# Side-chain substitutions in a minibinder against an archaeal DUF385 domain-containing protein

The starting design was a helical minibinder of 93 residues, which laid its first two helices and their connecting loop against an archaeal DUF385 domain-containing protein. All structures and effects on binding were computed, and are best read as plausible estimates rather than measurements.

Target sequence: MKISEELFRPILVTKGRKTGKEHSVMLRAVNHNGKIYFSRHRPDGDWFQNAIINSQVKVQYNGTVFTGHAKLVEDEELNKKISELKYPGEERAKEKRVTIEVTLD

Starting design: SERERFERLLDAAVDLQERLPDGNPAVKRLFEFLALYRGKPSDPRRLIEAVVGFVRGEDREASAARIREAIRASDLPPAVRRDALRGLEELAQ

On binder helix 1, Leu10 and Val14 together covered target Arg9 and the stretch from Met26 to Arg28. Around them, binder Glu7, Asp11, Asp15 and Glu18 formed salt bridges to a basic surface comprising target Arg9, Arg28, Lys86 and Arg92. On helix 2, binder Lys28 paired with target Asp46, while binder Glu32 and Ala35 met the target strand from His23 to Met26. Each trial modified the best design so far, termed the parent.

1. The substitutions p.Val14Ile/p.Pro44Arg gave a large predicted gain in affinity. Binder Ile14 kept the valine's contacts with target Met26, Leu27 and Arg28 and also reached Arg9, suggesting that its extra carbon filled the site better. Binder Arg44 only grazed target Met26. Elsewhere, binder Asp22 gained a salt bridge to target Arg40, and binder Arg19 lost one to target Glu95. Neither substitution was tested alone, and both were carried forward.

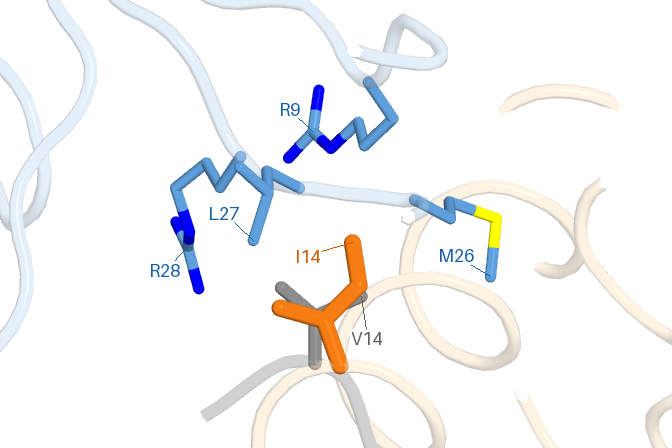
The p.Val14Ile site, with the old side chain in gray, the new in orange, and target Arg9, Met26, Leu27 and Arg28 in blue. In every panel, a dashed line is a polar contact in that particular model; the text counts only contacts that most of the models share.

2. The binder was modified through p.Glu18Asp/p.Leu34Ala, and its predicted affinity fell sharply. The shorter binder Asp18 exchanged a salt bridge with target Lys86 for a hydrogen bond to His41. Binder Ala34 lost the leucine's marginal contact with target Met26, and neighboring Ala35 parted from target Ser24 and Val25. Either disturbance could have contributed.

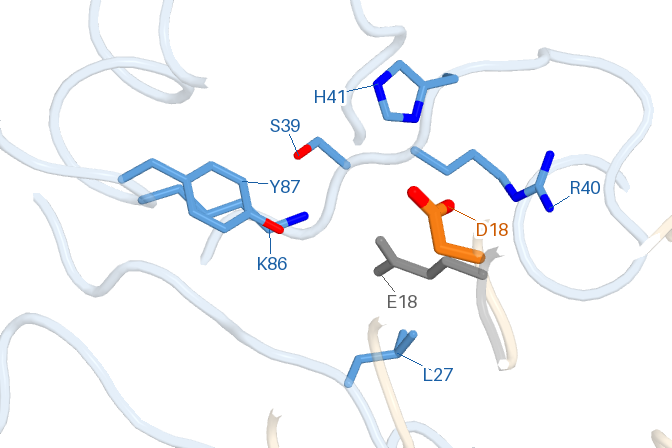
The p.Glu18Asp site, with target Arg40, His41, Lys86 and Tyr87.

3. Once p.Glu7Thr/p.Glu32Leu/p.Leu36Gln was introduced, the design became a much weaker predicted binder. It could not be placed reliably on the target. In the parent, the replaced residues had touched target Arg9, His23 and Ser24. Leucine cannot reproduce the hydrogen bonds from binder Glu32 to target His23 and the Ser24 backbone, which may have been part of the cost.

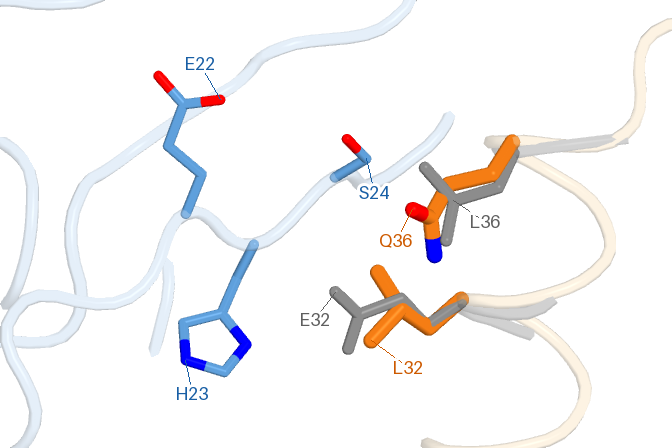
Substitutions p.Glu32Leu/p.Leu36Gln superimposed on the parent's pose, with target Glu22, His23 and Ser24.

4. On assessment, p.Phe6Leu/p.Ile14Val was predicted to underperform the parent by a wide margin. Binder Val14 still touched target Arg9, Met26 and Leu27 but no longer Arg28, while binder position 6 made no lasting target contact in either form. This was consistent with a preference for isoleucine, although removing the phenylalanine might have altered the binder's own packing.

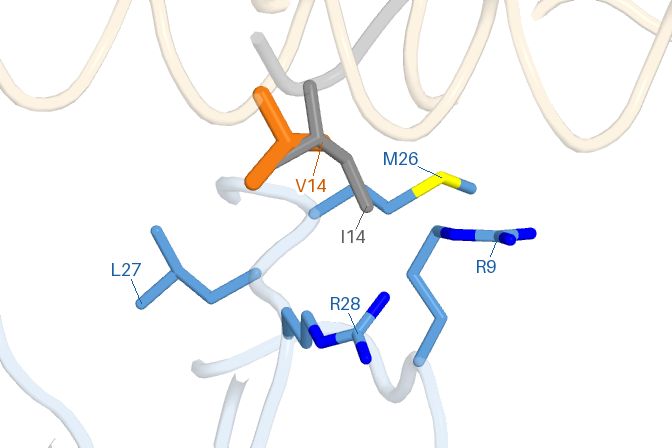
The p.Ile14Val site, with target Arg9, Met26, Leu27 and Arg28.

5. Following p.Leu10Ser/p.Asp15Leu, computed affinity decreased greatly relative to the parent. Binder Ser10 remained against target Arg9 and Met26 but offered less nonpolar surface. Binder Leu15 merely brushed target Arg92, with which the aspartate had formed a salt bridge. Both hydrophobic burial and charge pairing probably suffered.

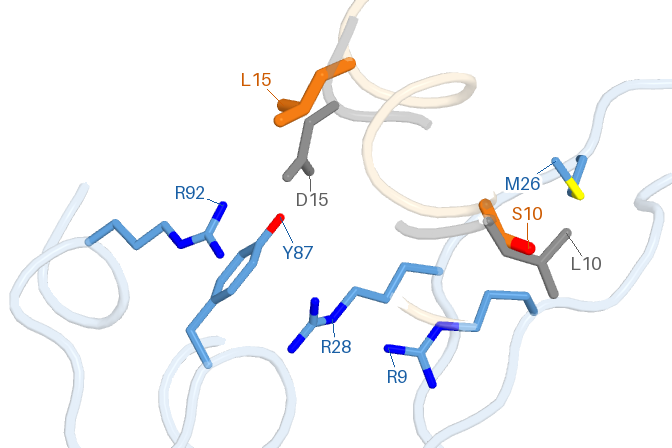
Substitutions p.Leu10Ser/p.Asp15Leu, with target Arg9, Met26 and Arg92.

6. The combination p.Leu10Ile/p.Lys28Ile/p.Glu32Asp was strongly unfavorable for predicted binding. Binder Ile10 retained target Arg9 but lost Met26. On helix 2, Ile28 gave up the salt bridge to target Asp46, and Asp32 the hydrogen bonds to target His23 and Ser24. The binder shifted position, perhaps because several anchors were released together.

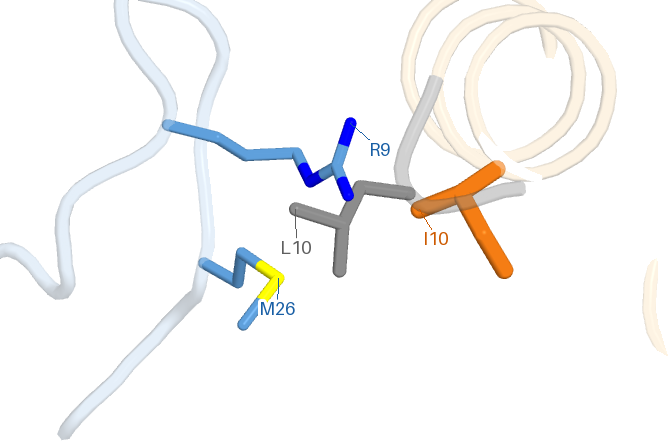
The p.Leu10Ile site, with target Arg9 and Met26.

7. For p.Glu7Gln/p.Ile14Met/p.Asp15Gln, the prediction was a large loss of affinity. No dependable binding geometry emerged. The glutamines removed negative charges beside target Arg9 and Arg92, and flexible methionine may have fitted the surface around target Met26 less well than branched isoleucine.

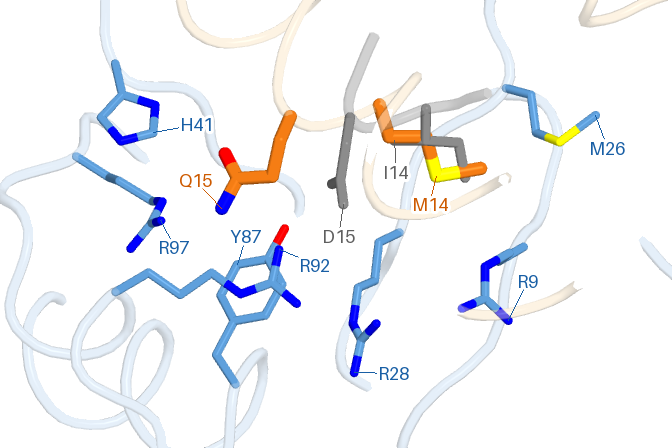
Substitutions p.Ile14Met/p.Asp15Gln, with target Arg9, Met26, Arg28 and Arg92.

8. Modified through p.Ala35Ser/p.Phe54Tyr, the binder fell steeply in computed affinity. Binder Ala35 had nestled against target Ile11, Ser24 and Val25. Serine kept only Val25 of these, and now touched target Met26 and hydrogen-bonded to its backbone. Salt bridges to target Arg40 and Arg92 also disappeared. The hydroxyl may have reseated the helix, though an indirect effect of binder Tyr54, which lacked stable target contacts, remained possible.

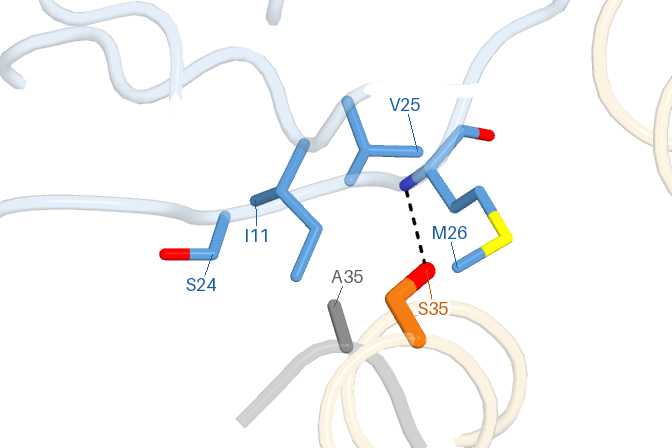
The p.Ala35Ser site, with target Ile11, Ser24, Val25 and Met26.

9. With p.Glu7Asp/p.Asp11Phe/p.Arg38His in place, the design was expected to bind far more weakly. Its placement was uncertain. Binder Asp11 had bridged target Arg9 and Arg28, so a bulky, uncharged ring there was a plausible cause. Shortening binder Glu7 beside target Arg9 could also have mattered, whereas binder Arg38 had scarcely reached target Gln60.

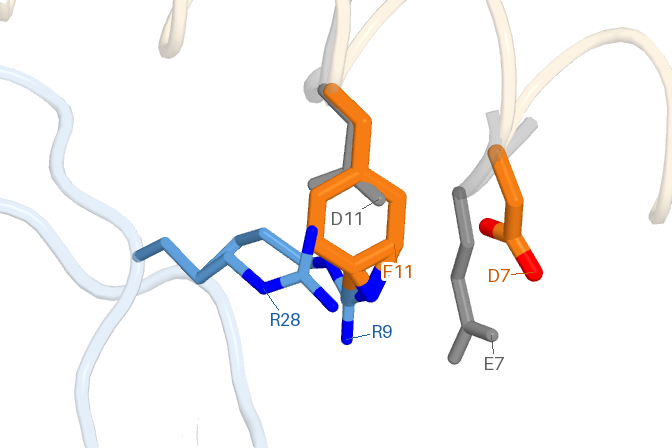
Substitutions p.Glu7Asp/p.Asp11Phe, with target Arg9 and Arg28.

10. The variant p.Gln17Asn/p.Lys28Ala/p.Arg82Glu greatly underperformed the parent in predicted binding. The shorter binder Asn17 lost the hydrogen bond to the target Met26 backbone, and its own backbone bonded to target Arg40. Binder Ala28 touched target Asp46 but could not pair with its charge, and binder position 82 stayed out of the interface. New contacts from binder Glu18 to target Arg40, His41 and Tyr87 apparently did not compensate.

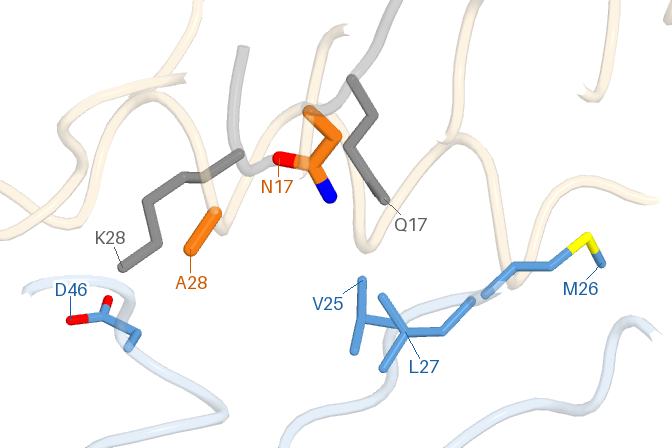
Substitutions p.Gln17Asn/p.Lys28Ala, with target Val25, Met26, Leu27 and Asp46.

11. Following p.Leu20Tyr/p.Leu36Lys/p.Val55Phe, computed affinity increased relative to the parent. Binder Lys36 rested on target Ser24 as the leucine had, and binder positions 20 and 55 had no persistent target contact before or after. The contacts therefore did not explain the gain. All three substitutions were carried forward into the new parent.

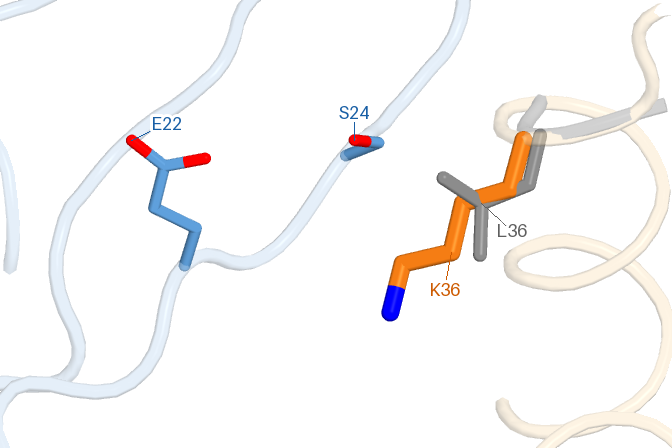
The p.Leu36Lys site, with target Glu22 and Ser24.

12. The combination p.Leu34Trp/p.Ala35Trp/p.Lys36Asn was predicted to be highly unfavorable. No trustworthy arrangement of the complex was obtained. Binder Ala35 had fitted against target Ile11, Ser24 and Val25, where tryptophan probably lacked room. The flanking substitutions also replaced side chains that had grazed target Met26 and rested on target Ser24.

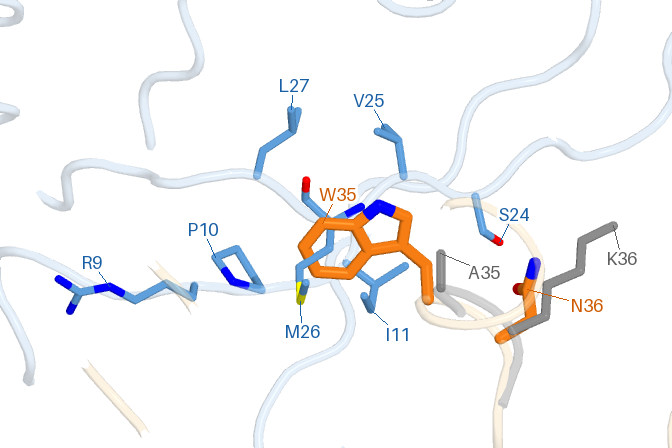
Substitutions p.Ala35Trp/p.Lys36Asn superimposed on the parent's pose, with target Ile11, Ser24, Val25 and Met26.

13. For p.Asp15Tyr/p.Asp22Lys/p.Lys28Tyr, the expected result was a large loss of affinity. Binder Tyr15 lay against target His41, Arg92 and Glu95, hydrogen-bonding to the last, but the salt bridge to Arg92 was gone. Binder Lys22 lost the aspartate's bonds to target Arg40 and the Gly45 and Asp46 backbone, while binder Tyr28 no longer held target Asp46. The binder moved, and the added aromatic packing seemed a poor replacement for the charge pairs.

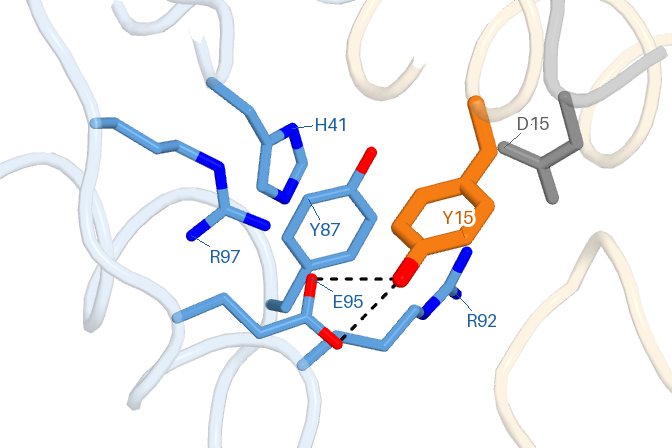
The p.Asp15Tyr site, with target His41, Arg92 and Glu95.

14. When the binder was modified through p.Ile14Tyr/p.Gln17Trp, its modelled affinity dropped far below the parent's. Its bound position was unresolved. Large rings may have crowded the target stretch from Met26 to Arg28, where binder Ile14 had packed and binder Gln17 had hydrogen-bonded to the backbone.

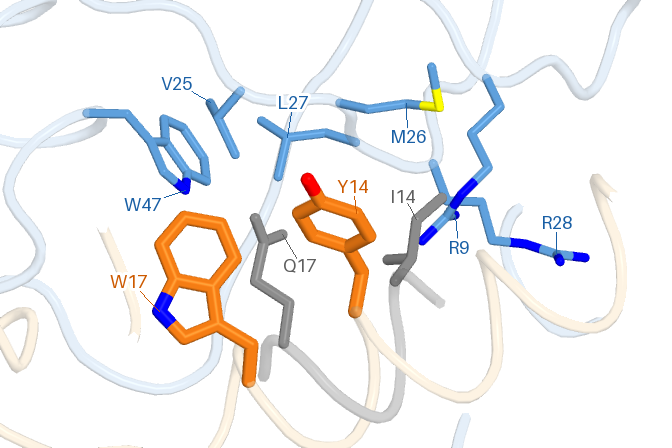
Substitutions p.Ile14Tyr/p.Gln17Trp, with target Arg9, Val25, Met26, Leu27 and Arg28.

15. Once p.Glu18Asp/p.Lys36Arg was introduced, predicted binding was neither appreciably tighter nor weaker, and the parent was retained. Binder Asp18 lost only a glancing contact with target Tyr87, and binder Arg36 touched target Ser24 more lightly than lysine had. Tolerance of Asp18 here pointed toward p.Leu34Ala as the liability in trial 2, although the parents differed.

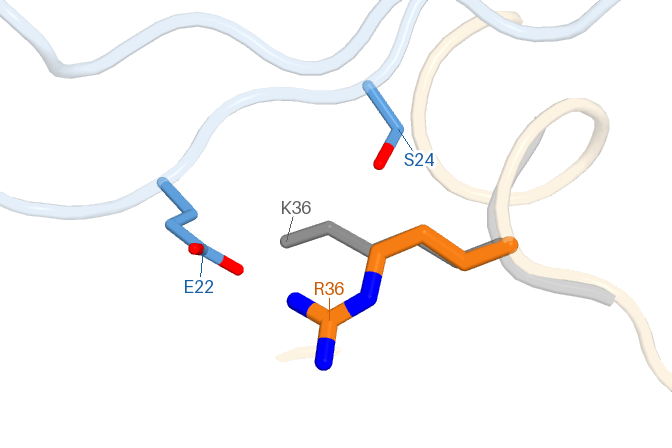
The p.Lys36Arg site, with target Glu22 and Ser24.

16. On assessment, p.Lys28His/p.Leu34Arg/p.Lys36Ala fell far short of the parent in predicted affinity. The complex could not be modelled with confidence. Mostly neutral histidine would poorly replace binder Lys28 opposite target Asp46. Binder Arg34 also put a charge where leucine had skimmed target Met26, and binder Ala36 offered less surface to target Ser24. Their contributions could not be separated.

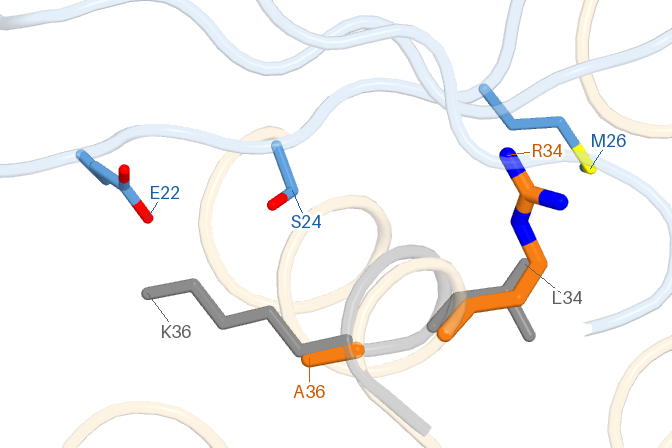
Substitutions p.Leu34Arg/p.Lys36Ala superimposed on the parent's pose, with target Glu22, Ser24 and Met26.

The best design overall came from trial 11 and carried p.Val14Ile/p.Leu20Tyr/p.Leu36Lys/p.Pro44Arg/p.Val55Phe. It was predicted to bind far better than the starting design, with a confidently modelled interface.

Final design: SERERFERLLDAAIDLQERYPDGNPAVKRLFEFLAKYRGKPSDRRRLIEAVVGFFRGEDREASAARIREAIRASDLPPAVRRDALRGLEELAQ

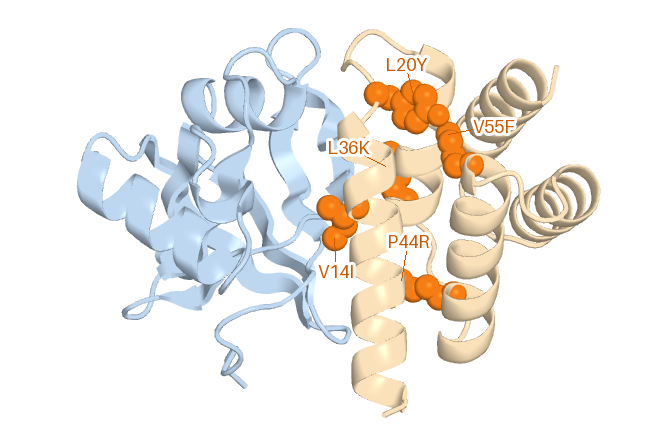
The final complex, with the target in pale blue, the binder in pale orange, and side chains differing from the start as orange spheres.

The predictions favored a compact nonpolar center, with binder Leu10 and Ile14 over target Arg9 and Met26, and a small Ala35 against target Ile11, Ser24 and Val25. Around it they favored complementary charges: binder Glu7, Asp11, Asp15 and Asp22 facing target Arg9, Arg28, Arg92 and Arg40, and binder Lys28 facing target Asp46. Binder Gln17 and Glu32 supplied polar side chains long enough to hydrogen-bond to the target strand. Binder Leu34 appeared worth keeping despite its marginal contact, whereas position 18 accepted either acid and position 36 lysine or arginine in the final design. Because substitutions were always combined, these individual preferences remained inferences. The predictions disfavored variants that removed the charge pairs, shortened the strand's hydrogen-bond partners, made the center polar, or placed aromatic bulk at binder positions 11, 14, 17 or 35.